Client: The target is a bacterial acetyltransferase: MTNFIHPSVNLSMVDVGLGIYIQESVIVQASAKLCNNCSIHIGALVAHESVIGESTFIAHAASISGCCEVGSCCFIGTNSTILPRIKIGNYVTIGAGCVVINDIPDYAVVVGNPGKIIRYNKF

The starting antibody Fv, with its heavy (HC) and light (LC) chains each numbered sequentially, is: VH: QVQLVQSGAEVKKPGASVKVSCKASGYNLAKSIVHWVRQAPGQGLEWMGRIIPKFGATKYAPRLQDRVTMTRDTSTSTVYMELSSLRSEDTAVYYCASTFGMDEYWGQGTTVTVSS VL: DVVMTQSPLSLPVTLGQPASISCKSSQSSSRFSGFGTLNWFQQRPGQSPRRLIYQGSNRDPGVPDRFSGSGSGTDFTLKISRVEAEDVGVYYCLQNYFLENLFGQGTRLEIK

Computed backbone of the complex, before any changes:
Amino acid sequence: MTNFIHPSVNLSMVDVGLGIYIQESVIVQASAKLCNNCSIHIGALVAHESVIGESTFIAHAASISGCCEVGSCCFIGTNSTILPRIKIGNYVTIGAGCVVINDIPDYAVVVGNPGKIIRYNKF
Amino acid sequence: QVQLVQSGAEVKKPGASVKVSCKASGYNLAKSIVHWVRQAPGQGLEWMGRIIPKFGATKYAPRLQDRVTMTRDTSTSTVYMELSSLRSEDTAVYYCASTFGMDEYWGQGTTVTVSS
Amino acid sequence: DVVMTQSPLSLPVTLGQPASISCKSSQSSSRFSGFGTLNWFQQRPGQSPRRLIYQGSNRDPGVPDRFSGSGSGTDFTLKISRVEAEDVGVYYCLQNYFLENLFGQGTRLEIK
Repeated sequence: MTNFIHPSVNLSMVDVGLGIYIQESVIVQASAKLCNNCSIHIGALVAHESVIGESTFIAHAASISGCCEVGSCCFIGTNSTILPRIKIGNYVTIGAGCVVINDIPDYAVVVGNPGKIIRYNKF
Repeated sequence: QVQLVQSGAEVKKPGASVKVSCKASGYNLAKSIVHWVRQAPGQGLEWMGRIIPKFGATKYAPRLQDRVTMTRDTSTSTVYMELSSLRSEDTAVYYCASTFGMDEYWGQGTTVTVSS
Repeated sequence: DVVMTQSPLSLPVTLGQPASISCKSSQSSSRFSGFGTLNWFQQRPGQSPRRLIYQGSNRDPGVPDRFSGSGSGTDFTLKISRVEAEDVGVYYCLQNYFLENLFGQGTRLEIK
């Protein structure tokens, strides 16, 4: 698996998996972990010590604060904000512009400010 | 119909390993989360860990992480739990339980007996 | 580790009377109160566990409305408004974070 990382992004202090896709102007801070097949889109921020699970998609300008744990197969919407030390489960969708202030269970779809669960993903 | 069917009962000696299977049907294993839970005789339920079958991504209970391994075979819609270095206190019924969206399903349980 | 403490551990109940089971989490966190991650499980004699209540208060399909869940923060309650013979079994609470899945020690409900 090959990483595709825009040259503007410095990952020297980050634990980086395989199959990573990162667009320009992304910032990932020290001691963060990016698990396999994550996509991080233009201008998104992943702060210190945060863990991003396998195959999670972080949309444009999303901001993930420090010490967060984000599960696998999530969609973190454009311009959303995740507060510090938040735990997000697997198969979660965070809507665009959402401000997440609470831990989020598996399969939840969360929108608004403050974020509220409006339904659960059905497959 | 959704079903989780587990492999049959096993008798093992201390120090051996056991591998229990859990075969899923009636739903998409790739979008599920599968947990393993055990219950010693006369005791409560103990969560052992979970696997996300799409990637094989695992999380184990800290007490067991040195001895437990969970794997999957997506072509047969099957997940596995292997427990090594067995001791008499590992005698239990082992359950797989799957979430698929908001639905939750349990296997029938697999009795593992560890005796000398 | 987060410890879930159930009370009572043994609950003899007269048929048709209400029952109440308490579950307390050792981890005090306001972060749970808004979204609730507490589940309640029933295990009838000789059977696999079955989820009754998810996320504090939501009943699974097919669960009778005599079962209700409530609570927030660290204190949670499962209530049965009128106990029936089929309700005999052990009841477990589980507060799921995906990183910490610990069951309560169980409450055995019996008809006296």

Consultant: Every structure and outcome here is a computed prediction, and none rests on a binding measurement.

Client: Would HC G101L with LC F35M be a gain or a loss for binding to the target?

Consultant: A large predicted loss. HC G101 only grazes target Y107 and N121, and LC F35 has no stable contact. The substituted antibody has no reliable placement on the target. Leucine may need room that glycine does not, but either substitution could be responsible. The starting sequence remains the working design.

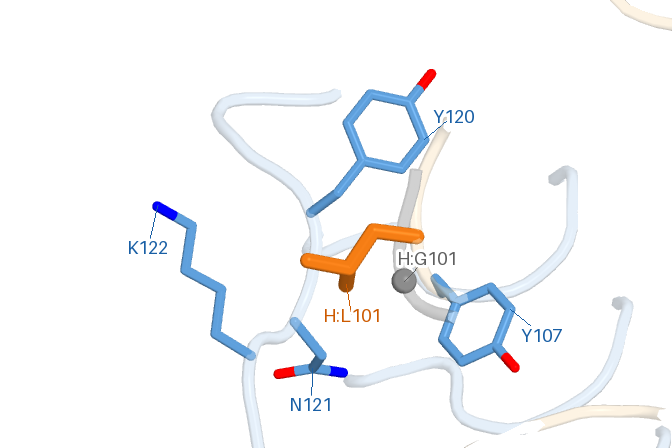
HC G101L near target Y107, Y120, N121 and K122, with the old side chain gray, the new one orange and target residues blue. Dashes in these pictures mark polar contacts in a single prediction; some don't hold up in repeat predictions, and the text doesn't count them.

Client: Is LC Y97G likely to make the binder stickier?

Consultant: No, likely far less sticky, so it is dropped. LC Y97 makes no consistent target contact, yet with glycine there the predicted binding arrangement becomes uncertain. Contacts do not explain this. The ring may support its loop, or glycine may make the backbone too flexible.

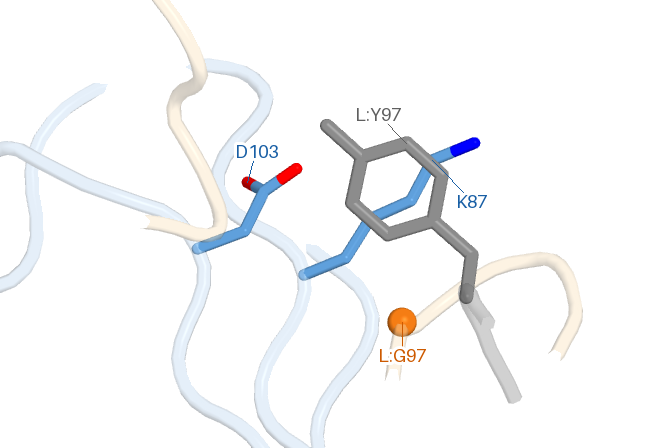
LC Y97G near target K87 and D103.

Client: Which direction does binding move with LC F98E and LC L99Y?

Consultant: Sharply downward in the prediction, with no dependable pose. LC F98 lies against target I88, G89, I104, P105 and D106, while LC L99 has no regular partner. Putting a negative charge on that largely nonpolar patch, beside an aspartate, is a plausible cause, though the tyrosine may contribute. Neither is kept.

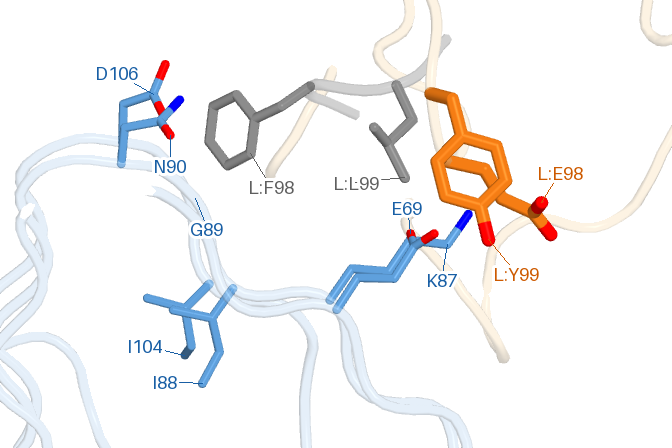
LC F98E and L99Y laid onto the earlier design's pose, near target E69, K87, I88, G89, I104 and D106.

Client: Would HC F55N with HC F100I be a gain or a loss?

Consultant: A large predicted gain, and this candidate becomes the working design. HC F55 rests against target E54, S55 and C73, whereas asparagine hydrogen-bonds to target S55. HC F100 only brushes target Y107 and F123, whereas isoleucine packs against F123. A small amide seems suited to the polar patch and a branched hydrocarbon to the aromatic ring, but their shares cannot be separated. The gain comes despite LC F98 losing its packing with target I88, G89 and P105.

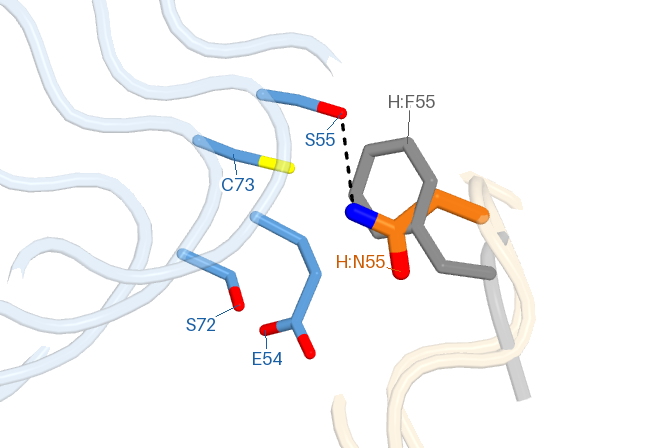
HC F55N beside target E54, S55, S72 and C73.

Client: Are HC K31R and HC I100L likely to make it stickier?

Consultant: No, likely unchanged. Arginine at HC 31 keeps both the backbone hydrogen bond to target Y107 and the packing against F123, as one long, positive side chain replacing another might. Leucine at HC 100 gives up F123 and just reaches Y107, with no evident net cost. The working design stays as it is.

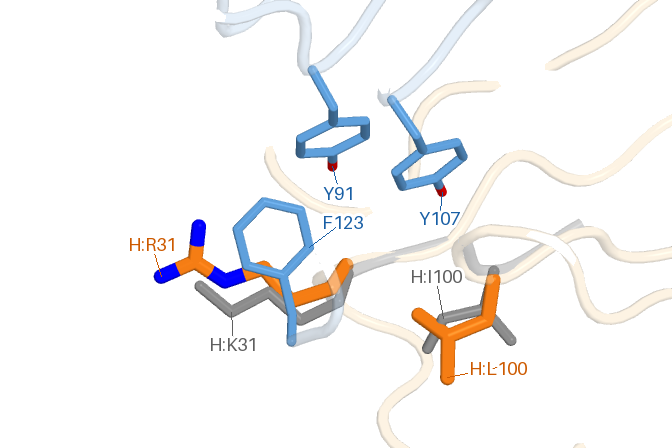
HC K31R and I100L with target Y91, Y107 and F123.

Client: Which way does binding move with HC A57K and LC F32Y?

Consultant: Steeply downward, as modelled, and the pair is set aside. HC A57 sits against target E54, and LC F32 against target D103, but the candidate finds no convincing pose. Lysine beside glutamate looks attractive on paper, yet a long side chain may not fit where a methyl group does. This pair alone cannot assign the blame.

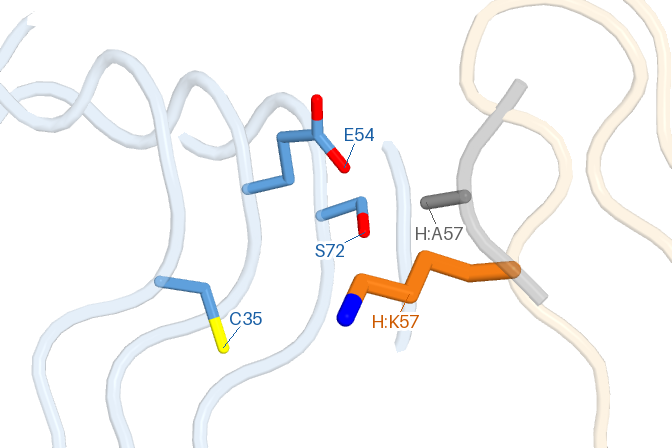
HC A57K near target C35, E54 and S72.

Client: Would LC G36L be a gain or a loss?

Consultant: Neither one, by prediction. Glycine and leucine both make only glancing contact with target P105, and elsewhere HC I100 loses its packing on target F123. The position appears to have room for a larger residue without rewarding it, so the working design keeps glycine.

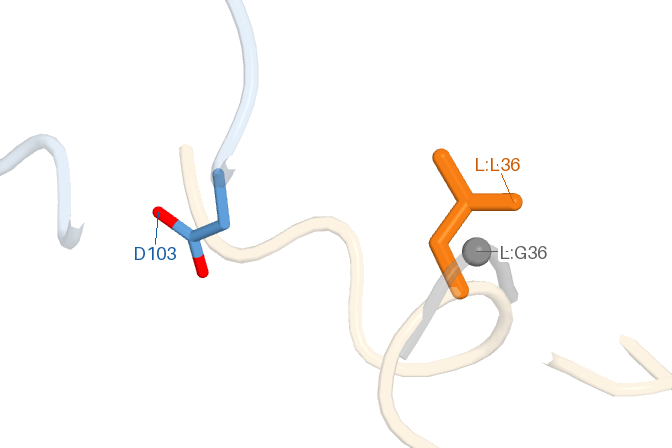
LC G36L near target D103.

Client: Is HC N55W with LC G36A likely to make it stickier?

Consultant: No, likely much less sticky, and no trustworthy pose emerges. The pair removes the asparagine that hydrogen-bonds to target S55 and adds a methyl group near target P105. Since LC 36 tolerates leucine, the bulky tryptophan is the stronger suspect. Neither goes forward.

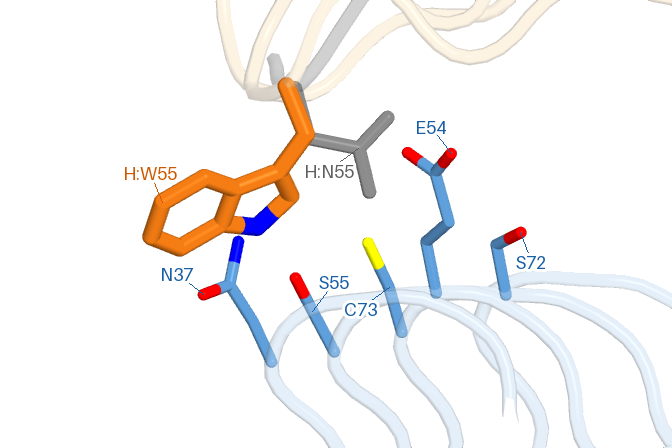
HC N55W near target N37, E54, S55, S72 and C73.

Client: Which direction does binding take with HC S32Y and LC F98Y?

Consultant: Far downward in the prediction, so both are left out. HC S32 lightly touches target Y91 and Y107, and LC F98 packs against target K87 in the working design. The candidate's position on the target is unresolved. A ring replacing serine could crowd the two target tyrosines, though the added hydroxyl at LC 98 may matter too.

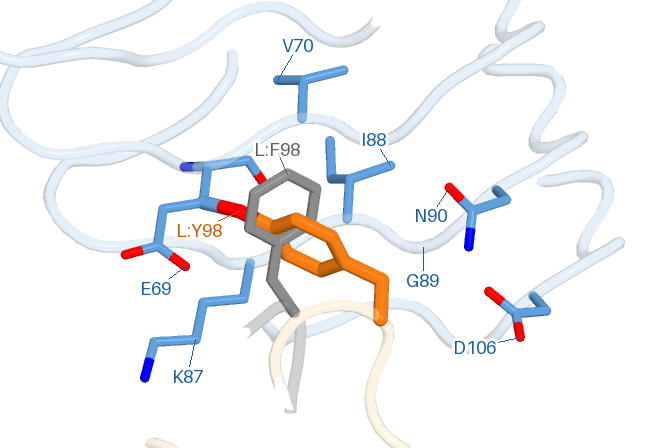
LC F98Y near target E69, K87, I88, G89 and D106.

Client: Would HC A57I with LC S30G be a gain or a loss?

Consultant: A heavy predicted loss, with no reliable pose, and the pair is discarded. HC A57 packs against target E54, while LC S30 has no lasting contact. Both larger residues tried at HC 57 accompany a steep drop, which suggests limited space. Each comes with a second substitution, however, and here glycine could loosen the LC loop.

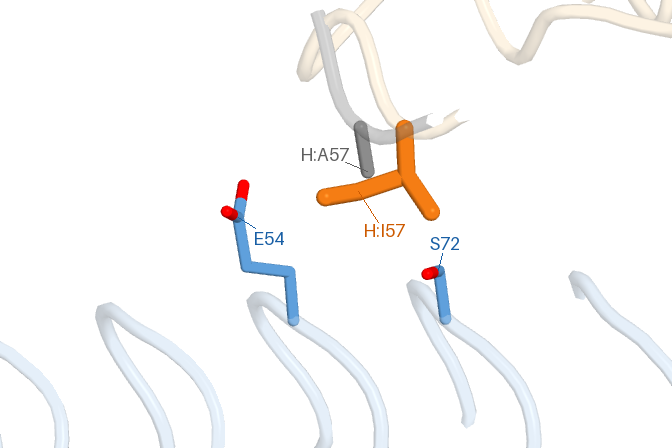
HC A57I near target E54 and S72.

Client: Is HC I33F likely to make the binder stickier?

Consultant: No, likely far less sticky, so isoleucine stays. HC I33 nestles among target N90, Y91, D106 and Y107, and phenylalanine alone is enough to leave the pose uncertain. Both side chains are hydrophobic, so shape is the probable issue: this site seems to fit a compact, branched residue better than a broad ring.

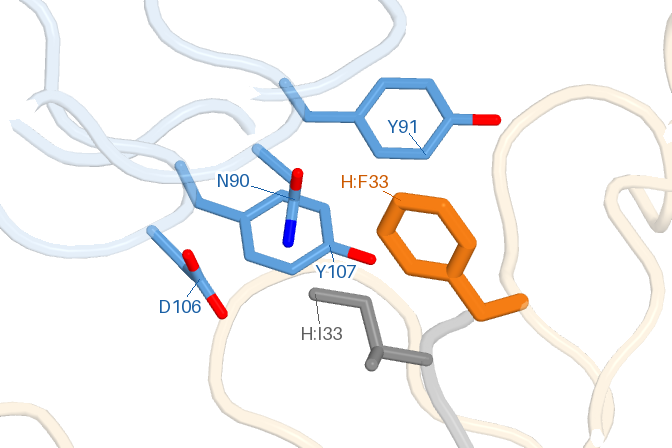
HC I33F among target N90, Y91, D106 and Y107.

Client: Which direction does binding move with HC R50F and LC N96R?

Consultant: Nowhere; the prediction stays about flat. HC 50 skims target N90 as either residue. LC N96 grazes target D106, but arginine finds no stable partner despite that nearby negative charge. Elsewhere, LC R31 gains a backbone-to-backbone hydrogen bond with target D103, and LC T37 packs against target P105. Those additions bring no net benefit, and the working design is unchanged.

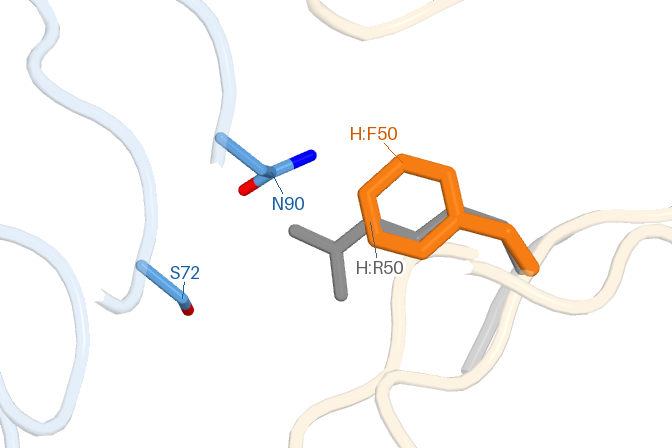
HC R50F near target S72 and N90.

Client: Would LC F32Y with LC L99S be a gain or a loss?

Consultant: A predicted gain, making this the new working design. Both positions actually loosen their contacts, LC 32 with target D103 and LC 99 with target E69. Meanwhile LC F98 regains its packing on target I88 and G89. More polar residues may suit these acidic neighbours and let the loop settle, though neither substitution can be credited alone. Tyrosine being acceptable here also points toward HC A57K as the trouble in its earlier pairing.

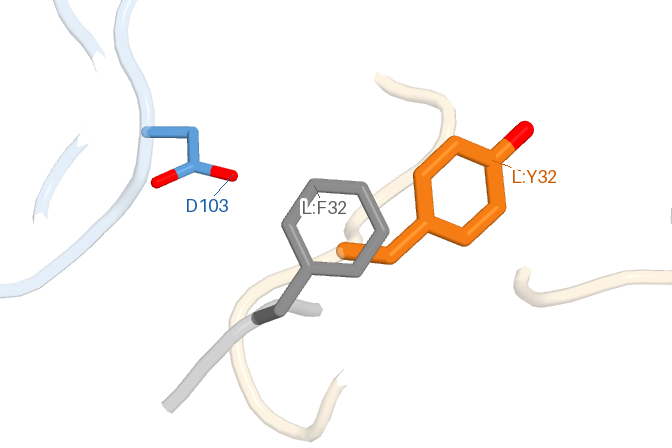
LC F32Y beside target D103.

Client: Are HC S32N and LC S99L likely to make it stickier?

Consultant: No, likely much less sticky, and neither is adopted. Asparagine at HC 32 touches target Y91 and Y107 as lightly as serine does, but nearby HC A30 loses its backbone hydrogen bond to Y91. The restored leucine at LC 99 has no steady contact, where serine brushes target E69, and LC F98 adds packing on target P105. A larger HC 32 may disturb its loop, but undoing the serine at LC 99 could also cost something.

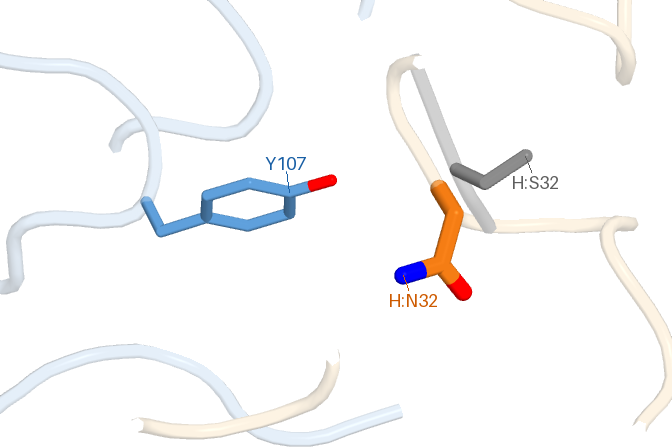
HC S32N beside target Y107.

Client: Which way does binding go with HC K31L and HC G101I?

Consultant: Strongly downward, as computed, so the working design stands. Leucine at HC 31 retains the backbone bond to target Y107 and the packing on F123. Isoleucine at HC 101 packs against target Y107 and K122, where glycine hardly reaches Y107 and N121, and LC Y32 gains contact with target N102. The added contacts do not explain a loss. The missing positive charge could matter, or HC 101 may need glycine's flexibility, which would also fit the leucine result there.

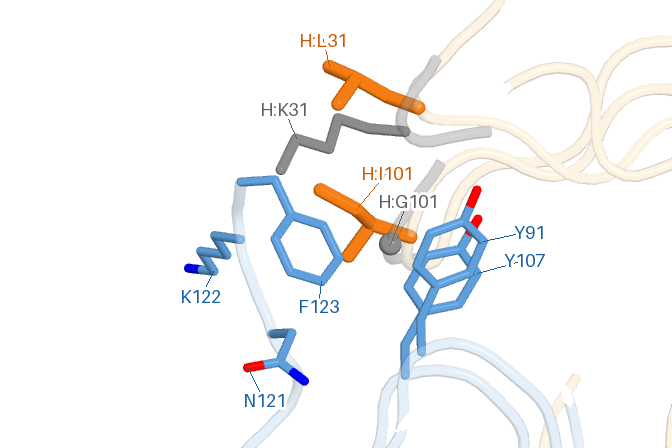
HC K31L and G101I with target Y91, Y107, N121, K122 and F123.

Client: Would HC M102L be a gain or a loss?

Consultant: A predicted gain, and it joins the working design. Methionine and leucine both pack against target Y120, so the partner is the same and the improvement belongs to this one substitution. Leucine is branched and less flexible, and may fit the ring better or give up less freedom on binding.

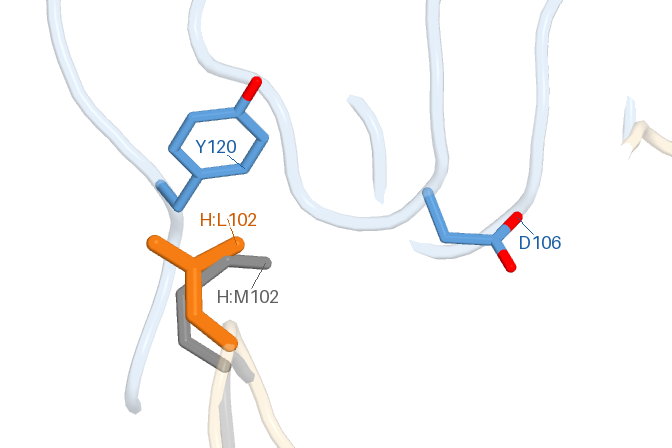
HC M102L near target D106 and Y120.

Client: Is HC A30P with LC F98Y likely to make it stickier?

Consultant: No, likely less sticky, so it is not carried forward. Proline preserves the backbone hydrogen bond from HC 30 to target Y91. Tyrosine at LC 98 keeps target E69, I88 and G89 and adds K87. However, LC R31 loses its salt bridge and packing with target D103, and LC Y32 loses target I104. The hydroxyl may shift the light chain's seating, though proline's stiffness cannot be excluded.

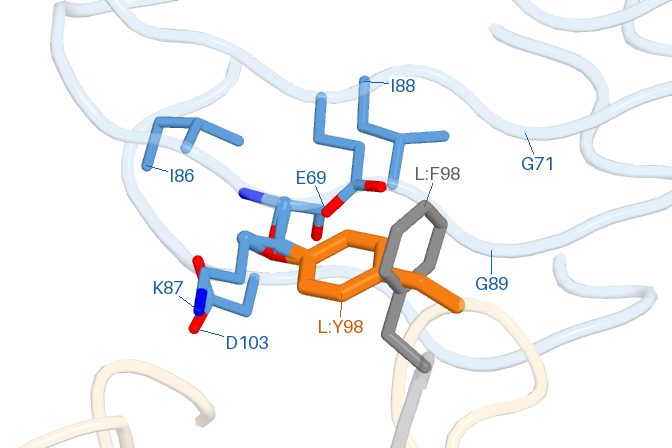
LC F98Y near target E69, K87, I88, G89 and D103.

Client: Which design comes out best overall?

Consultant: The one carrying HC F55N, F100I and M102L with LC F32Y and L99S. It has a confidently modelled interface and is predicted to bind far better than the start: VH: QVQLVQSGAEVKKPGASVKVSCKASGYNLAKSIVHWVRQAPGQGLEWMGRIIPKNGATKYAPRLQDRVTMTRDTSTSTVYMELSSLRSEDTAVYYCASTIGLDEYWGQGTTVTVSS VL: DVVMTQSPLSLPVTLGQPASISCKSSQSSSRYSGFGTLNWFQQRPGQSPRRLIYQGSNRDPGVPDRFSGSGSGTDFTLKISRVEAEDVGVYYCLQNYFSENLFGQGTRLEIK

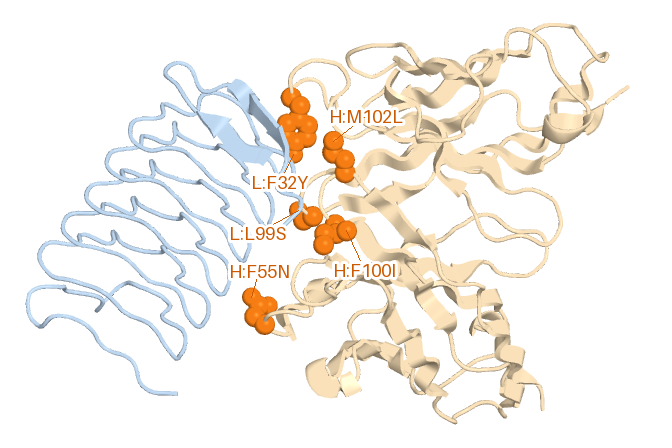
The final complex, with the target pale blue, the binder pale orange and side chains that differ from the start as orange spheres.

Client: What does this target want from a binder?

Consultant: The predictions favor a close fit around target N90, Y91, D106 and Y107. HC I33 packs against all four, HC I52 covers N90 and Y91, and backbone hydrogen bonds tie HC A30 to Y91 and HC K31, I33 and T99 to Y107. HC 31 suits lysine or arginine against target F123. Target Y120 takes leucine at HC 102 and a hydrogen bond from LC Q55. Target E54 and S55 appear to prefer a small hydrogen-bonding residue, HC N55, with a small HC A57 alongside.

On the light chain, the favored design has a positive R31 pairing with target D103 and bonding to the backbone of target R85. Aromatic residues supply the packing: LC Y32 on target D103, I104 and P105, LC Y97 on target K87, and LC F98 on target E69, I88 and G89. HC I100 and LC S99 are worth retaining, though each arrives as half of a pair.

The clearest things to avoid are phenylalanine at HC 33 and glycine at LC 97. Paired substitutions also argue, less firmly, against enlarging HC S32, A57 or G101, placing a large ring at HC 55, or adding a charge or hydroxyl at LC 98. Extra contacts alone do not reliably improve predicted binding.